The binder covers a mostly helical surface of the target, a DUF3343 domain-containing protein from Tissierellales. Valines, leucines, an isoleucine and a tyrosine form a greasy patch there, bordered by charged side chains.

Target sequence: MAGRKYYLTVIRSRNHAVKLHYVLDILDSNKFHLVSTPCEIQAGCSYSIKFYNLNDLSIIENEAKELSIEIFGTFSFERKEGKNIIKRIN

The starting design is an 81-residue minibinder: NKKIKKILREFLLNVIKNAEKNAGNPTKALKEFQKDFFKAAKRIKKVAGGDDEKAKKFLERVYKKSFALLFLPLYFASSNQ

A model of the two together, with the target as the first chain:
Amino acid sequence: MAGRKYYLTVIRSRNHAVKLHYVLDILDSNKFHLVSTPCEIQAGCSYSIKFYNLNDLSIIENEAKELSIEIFGTFSFERKEGKNIIKRIN
Amino acid sequence: NKKIKKILREFLLNVIKNAEKNAGNPTKALKEFQKDFFKAAKRIKKVAGGDDEKAKKFLERVYKKSFALLFLPLYFASSNQ
Repeated sequence: MAGRKYYLTVIRSRNHAVKLHYVLDILDSNKFHLVSTPCEIQAGCSYSIKFYNLNDLSIIENEAKELSIEIFGTFSFERKEGKNIIKRIN
Repeated sequence: NKKIKKILREFLLNVIKNAEKNAGNPTKALKEFQKDFFKAAKRIKKVAGGDDEKAKKFLERVYKKSFALLFLPLYFASSNQ
């Protein structure tokens, strides 16, 4: 059973993640969601921006750059054959 | 709407700068926020054209969300990240 593929852009600073999410949500409602970073990524106790269209990554990168917010990395999540497949995109 | 997003982006960047610059001076932070918001609201109403009630509802949502953004530094001051 396949789940919907999604992406997490990880931001190690909690304050920065919340700030970036507020900006993204105001500019593009319902595209970007703030979630806790899964432990599998080994980015500490951090937050991530969850989204479903890889083309939207450039929006996150542009807004982070304007705000001088450091991105740890972006990861894809996909469930295949009963397993969670995690790949680093950036 | 492309023009409205541009106006909002400029406004939001100013809100963030204001929040950082005026941390510890909430009266000044609020005054500058309101000035910046009314300037952006005027520009958005001009671009949207005509439907004052729809623009008012949209601008109320923007005000509430961006107001929270103004005070994020205070909220996280104790964590000092």

The binder's first helix lies across target K19, V23, I26, L27 and L67, with salt bridges to K19, D28 and E63. Its third runs from target R14 past Y22 to I26. All structures and binding outcomes here are computed, not measured at the bench. Each mutant is made from the incumbent, the best design so far, and compared with it. Mutations always name binder residues.

## Mutant 1: K65H and L72I

Is the K65H/L72I mutant going to bind the target worse?

Prediction: Yes, worse. On the third helix, histidine keeps position 65 against target I26 but trades a salt bridge with target D25 for a hydrogen bond. Isoleucine at 72 retains target V18 and Y22 but loses K19. Either loss could outweigh a new hydrogen bond from binder R61 to the D25 backbone.

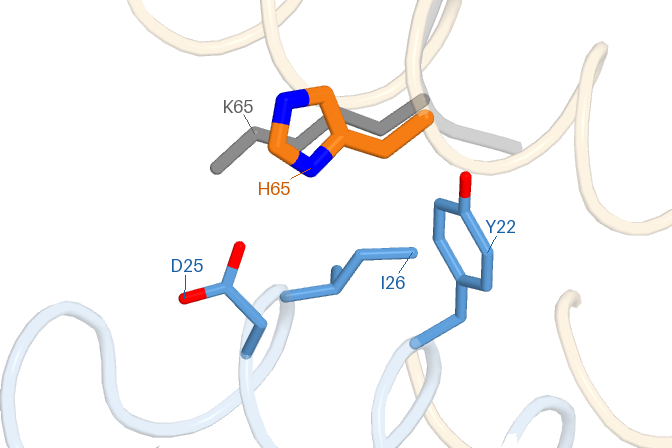
K65H beside target Y22, D25 and I26, with the old side chain gray, the new one orange and target residues blue. In every panel, a dashed line is a polar contact in that particular model; only those that persist from model to model count as bonds in the text.

## Mutant 2: S66G and F76M

Would S66G with F76M help or hurt the interaction?

Prediction: Hurt. Binder S66 only grazes target I26, whereas F76 rests on target R14, N15 and V18. The mutant cannot be placed reliably, so explanations are tentative: glycine may loosen the third helix, or methionine may replace the flat ring poorly.

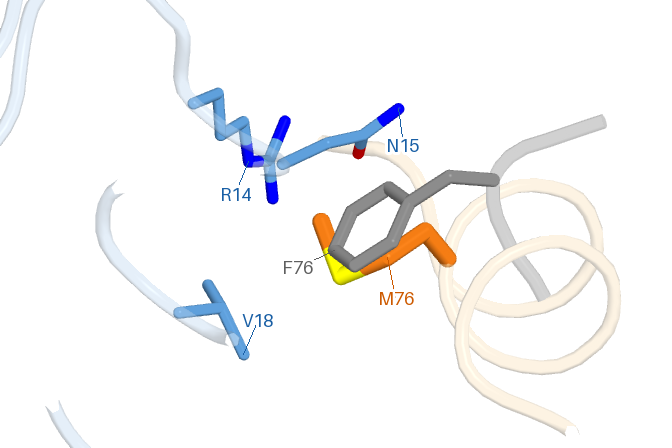
F76M with target R14, N15 and V18.

## Mutant 3: R9F

Is the R9F mutant a stronger binder?

Prediction: No, far weaker. R9, on the first helix, forms a salt bridge with target E63, which phenylalanine cannot do. No dependable pose emerges, but this single mutation suggests that the acidic border favors a positive partner.

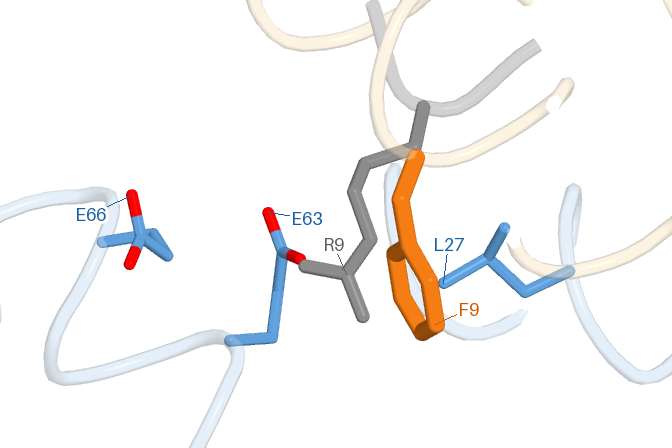
R9F with target L27, E63 and E66.

## Mutant 4: L12I and L72Y

Do L12I and L72Y compromise recognition of the target?

Prediction: Yes, recognition suffers. Isoleucine at 12 keeps leucine's contacts with target V23, I26 and L27. Tyrosine at 72, however, gives up target V18, K19 and Y22, perhaps because its ring fits badly. Binder L13 and E20 also lose their partners, so the damage is not purely local.

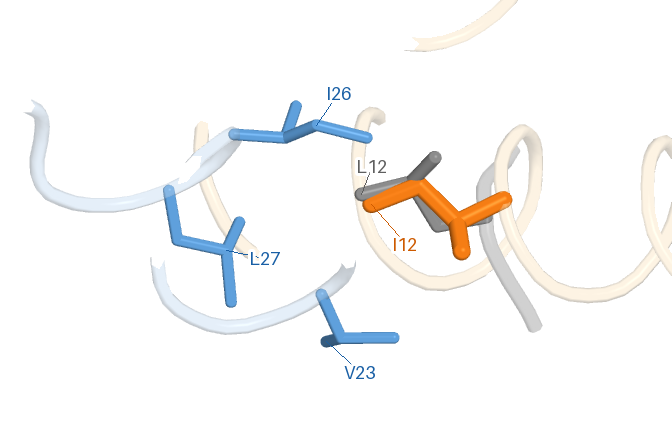
L12I with target V23, I26 and L27.

## Mutant 5: I4V and L13Y

Is the I4V/L13Y mutant going to bind worse?

Prediction: No, better. Neither side chain at 4 makes lasting target contact. At 13, leucine touches only target L67, while tyrosine also lies against E66 and hydrogen-bonds to E63. A ring with a polar tip plausibly suits this boundary between greasy and acidic surface, although the mutations are not separated. Binder R61 also reaches the target D25 backbone. Both mutations enter the incumbent.

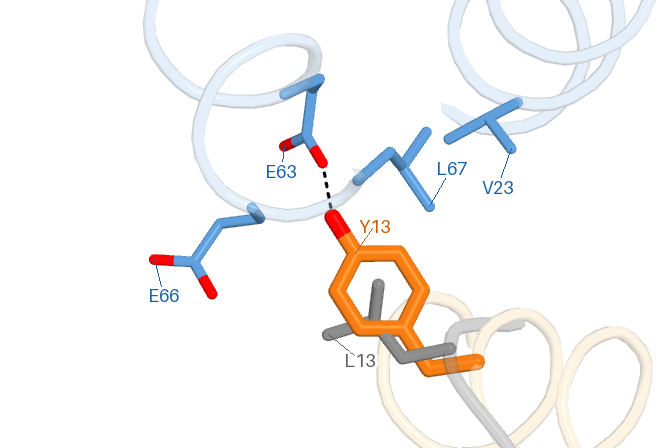
L13Y with target V23, E63, E66 and L67.

## Mutant 6: R9Y and Y13F

Would R9Y with Y13F help or hurt?

Prediction: Hurt, badly. Tyrosine at 9 hydrogen-bonds to target E63 and E66 but cannot preserve the salt bridge. Phenylalanine at 13, lacking the hydroxyl, no longer holds the target. The binder shifts, its K5 leaving target D28 for the glutamates and its L12 leaving target V23 and I26. The new contacts apparently cannot repay those losses.

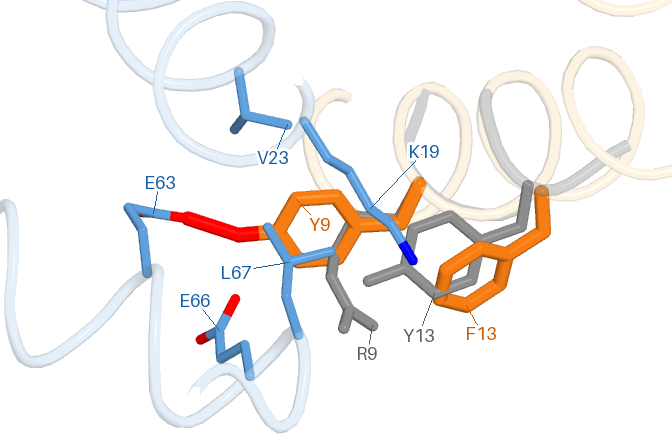
R9Y and Y13F near target V23, E63, E66 and L67, with the old binder overlaid on the new pose.

## Mutant 7: Y13H and L72F

Is the Y13H/L72F mutant a stronger binder?

Prediction: No, much weaker. Histidine at 13 keeps target E66 but loses L67 and the hydrogen bond to E63, possibly for lack of reach. Phenylalanine at 72 exchanges target V18 and K19 for Y22. Both helices are disturbed, so the cost cannot be assigned to one.

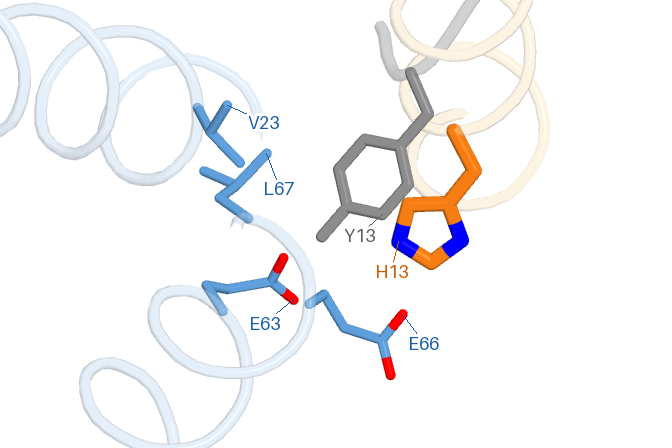
Y13H with target V23, E63, E66 and L67.

## Mutant 8: K5R

Does K5R compromise recognition?

Prediction: No, recognition improves. Near the start of the first helix, arginine preserves lysine's salt bridge to target D28 and also leans on L27. Its longer side chain seems to serve both the charged and the greasy neighbor, even though a few contacts elsewhere lapse. K5R joins the incumbent.

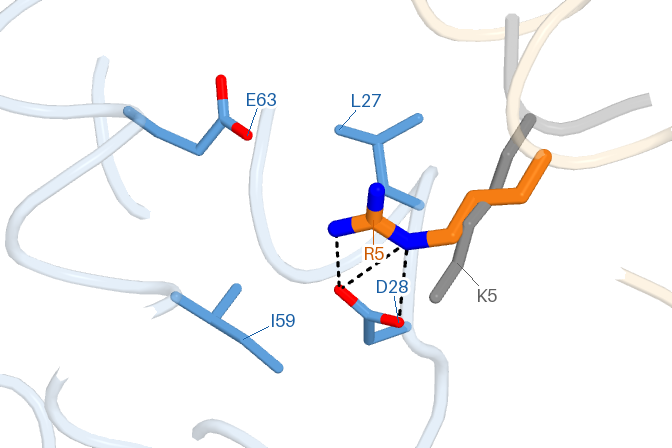
K5R with target L27, D28, I59 and E63.

## Mutant 9: Y13V and K65R

Is the Y13V/K65R mutant going to bind worse?

Prediction: Yes, far worse. Valine at 13 merely brushes target E66 and L67 and cannot hydrogen-bond to E63. Arginine at 65 stays on target I26 but drops the D25 salt bridge. Keeping a charge, then, does not guarantee keeping its partner.

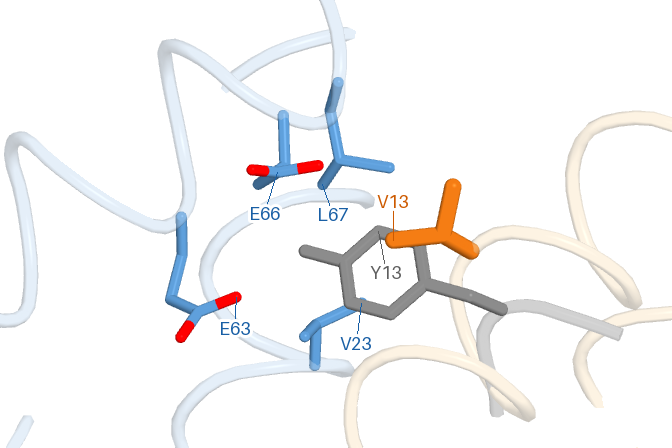
Y13V with target V23, E63, E66 and L67.

## Mutant 10: I16W and F76N

Would I16W with F76N help or hurt?

Prediction: Hurt, severely. Tryptophan at 16 still meets target K19, but small, polar asparagine at 76 lets go of target N15 and V18. The binder moves, and its Y13 loses the hydrogen bond to target E63. Added bulk, a lost ring or both could be responsible.

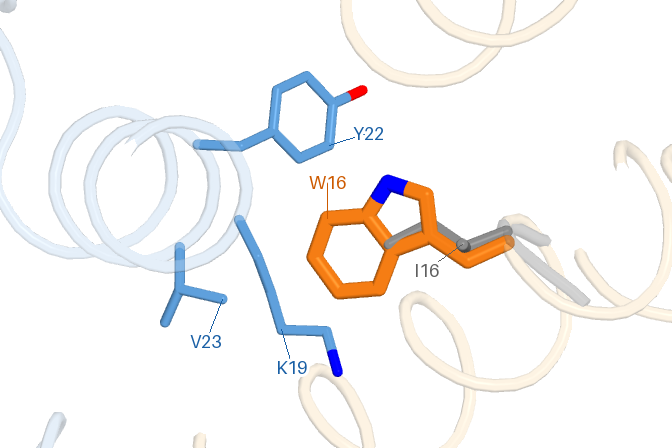
I16W near target K19, Y22 and V23, with the old binder overlaid on the new pose.

## Mutant 11: I16V

Is the I16V mutant a stronger binder?

Prediction: No, far weaker. One carbon shorter, this first-helix side chain touches target L67 instead of K19. Isoleucine may fit the hydrocarbon stem of that lysine particularly well, though the swap hardly explains so large a drop.

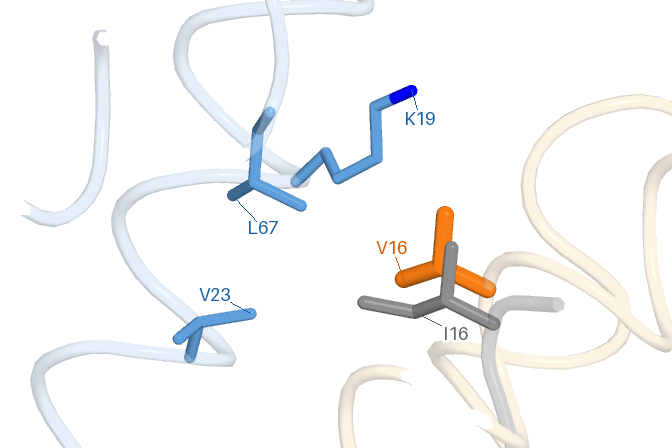
I16V with target K19, V23 and L67.

## Mutant 12: L12F and S66P

Do L12F and S66P compromise recognition?

Prediction: Yes, severely. Binder L12 sits on target V23, I26 and L27, while S66 skims I26. The mutant has no trustworthy pose to inspect. Phenylalanine might crowd the patch, and proline, which cannot donate a backbone hydrogen bond, might distort the third helix.

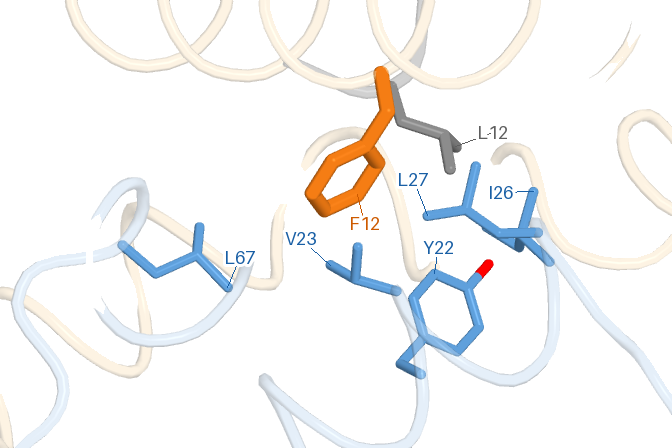
L12F with target Y22, V23, I26, L27 and L67.

## Mutant 13: L8W and L69D

Is the L8W/L69D mutant going to bind worse?

Prediction: Yes, much worse. Binder L8 lightly touches target I26 and L27, and tryptophan brushes only L27. Binder L69 lies loosely over target K19, Y22 and V23, whereas aspartate presses on Y22. Binder I16, A68 and L72 all lose contacts, perhaps because a charge is unwelcome among these nonpolar groups, though tryptophan may contribute.

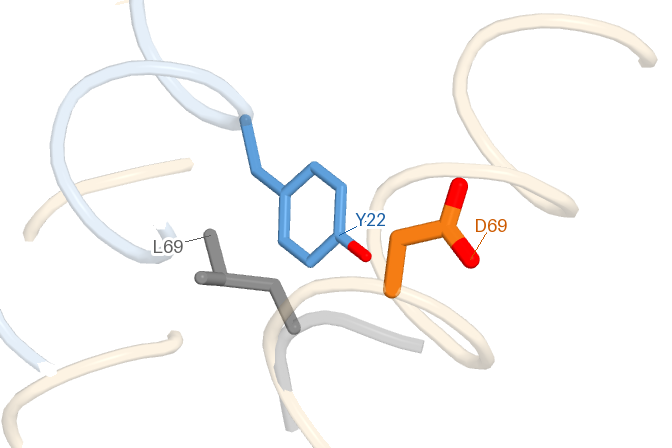
L69D beside target Y22, with the old binder overlaid on the new pose.

## Mutant 14: L72V

Would L72V help or hurt?

Prediction: Hurt. In this incumbent, L72 contacts target K19 and Y22. Valine keeps only K19, and nearby binder F76 loses target V18. Together with the isoleucine, tyrosine and phenylalanine mutants, this isolated mutation suggests that leucine's shape matters, beyond its greasiness.

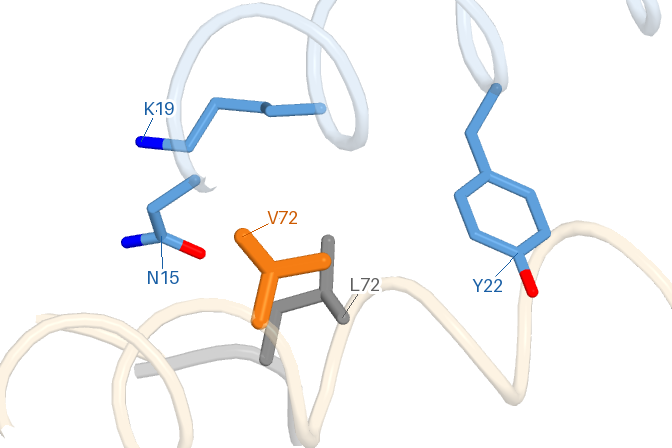
L72V with target N15, K19 and Y22.

## Mutant 15: R5Y and Y13N

Is the R5Y/Y13N mutant a stronger binder?

Prediction: No, far weaker. Tyrosine at 5 removes the charge paired with target D28, and asparagine at 13 removes the ring spanning target E63, E66 and L67. The mutant's placement is too uncertain to show which matters more.

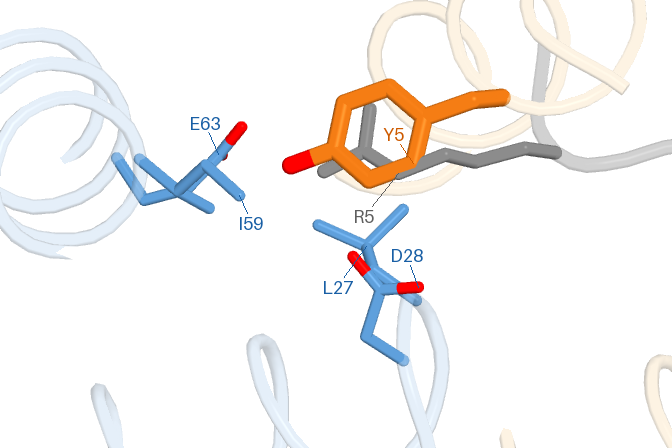
R5Y with target L27, D28, I59 and E63.

## Mutant 16: K3E and A19G

Do K3E and A19G compromise recognition?

Prediction: No, recognition improves. Neither first-helix position holds the target steadily, before or after. Binder R61 gains a salt bridge to target D25, but the contacts do not reveal how either mutation brings this about. Both pass into the incumbent.

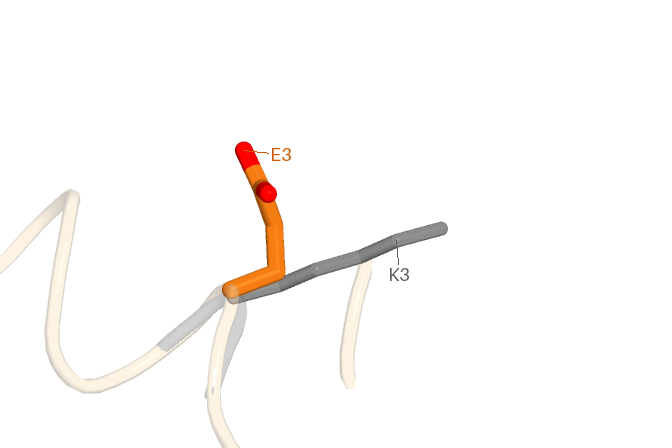
K3E, with no target residue near enough to draw.

## Mutant 17: L8Y

Is the L8Y mutant going to bind worse?

Prediction: Yes, far worse. Leucine at 8 now rests on target L27, while tyrosine contacts I26 instead. Despite gains elsewhere, binder R5 loses target L27, I16 loses K19, and R61 loses its D25 salt bridge. A large ring probably unsettles the packing here, consistent with the tryptophan mutant.

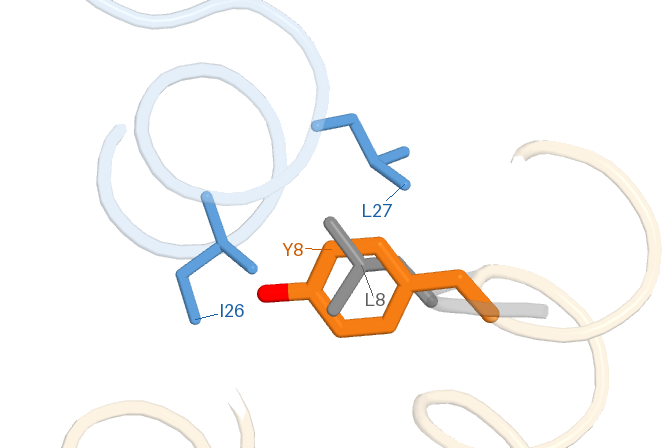
L8Y with target I26 and L27.

## What the target wants

The best design is mutant 16, carrying K3E, I4V, K5R, L13Y and A19G, and it is predicted to bind far better than the start, with a confidently modelled interface.

Final sequence: NKEVRKILREFLYNVIKNGEKNAGNPTKALKEFQKDFFKAAKRIKKVAGGDDEKAKKFLERVYKKSFALLFLPLYFASSNQ

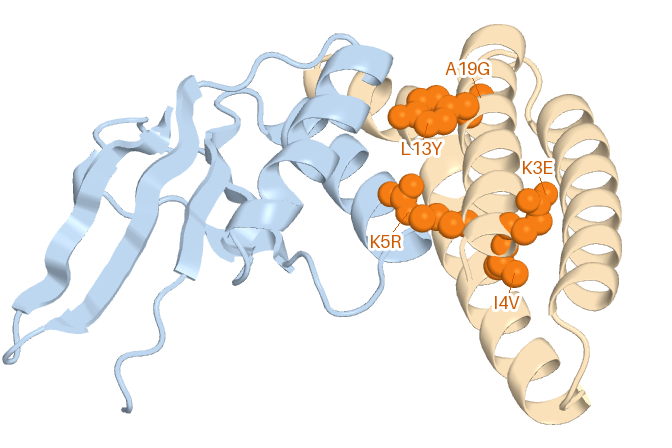
The final complex, with the target pale blue, the binder pale orange and side chains that differ from the start as orange spheres.

The predictions favor aliphatic side chains over the greasy patch: binder L8 and L12 on target L27 and I26, I16 on K19, L69 on V23, and L72 on V18, K19 and Y22. Rings suit two edges, with binder F76 on target N15 and V18, and Y13 covering target V23, E66 and L67 while hydrogen-bonding to E63. Around the border they favor complementary charges: binder R5 with target D28, R9 with E63, R61 and K65 with D25, and E20 with K19.

Single mutations argue most clearly against shortening binder I16 or L72, putting tyrosine at 8, or replacing R9 with phenylalanine. Paired mutations, less decisively, warn against replacing Y13, K65 or F76, placing a charge at 69, and putting glycine or proline at binder position 66.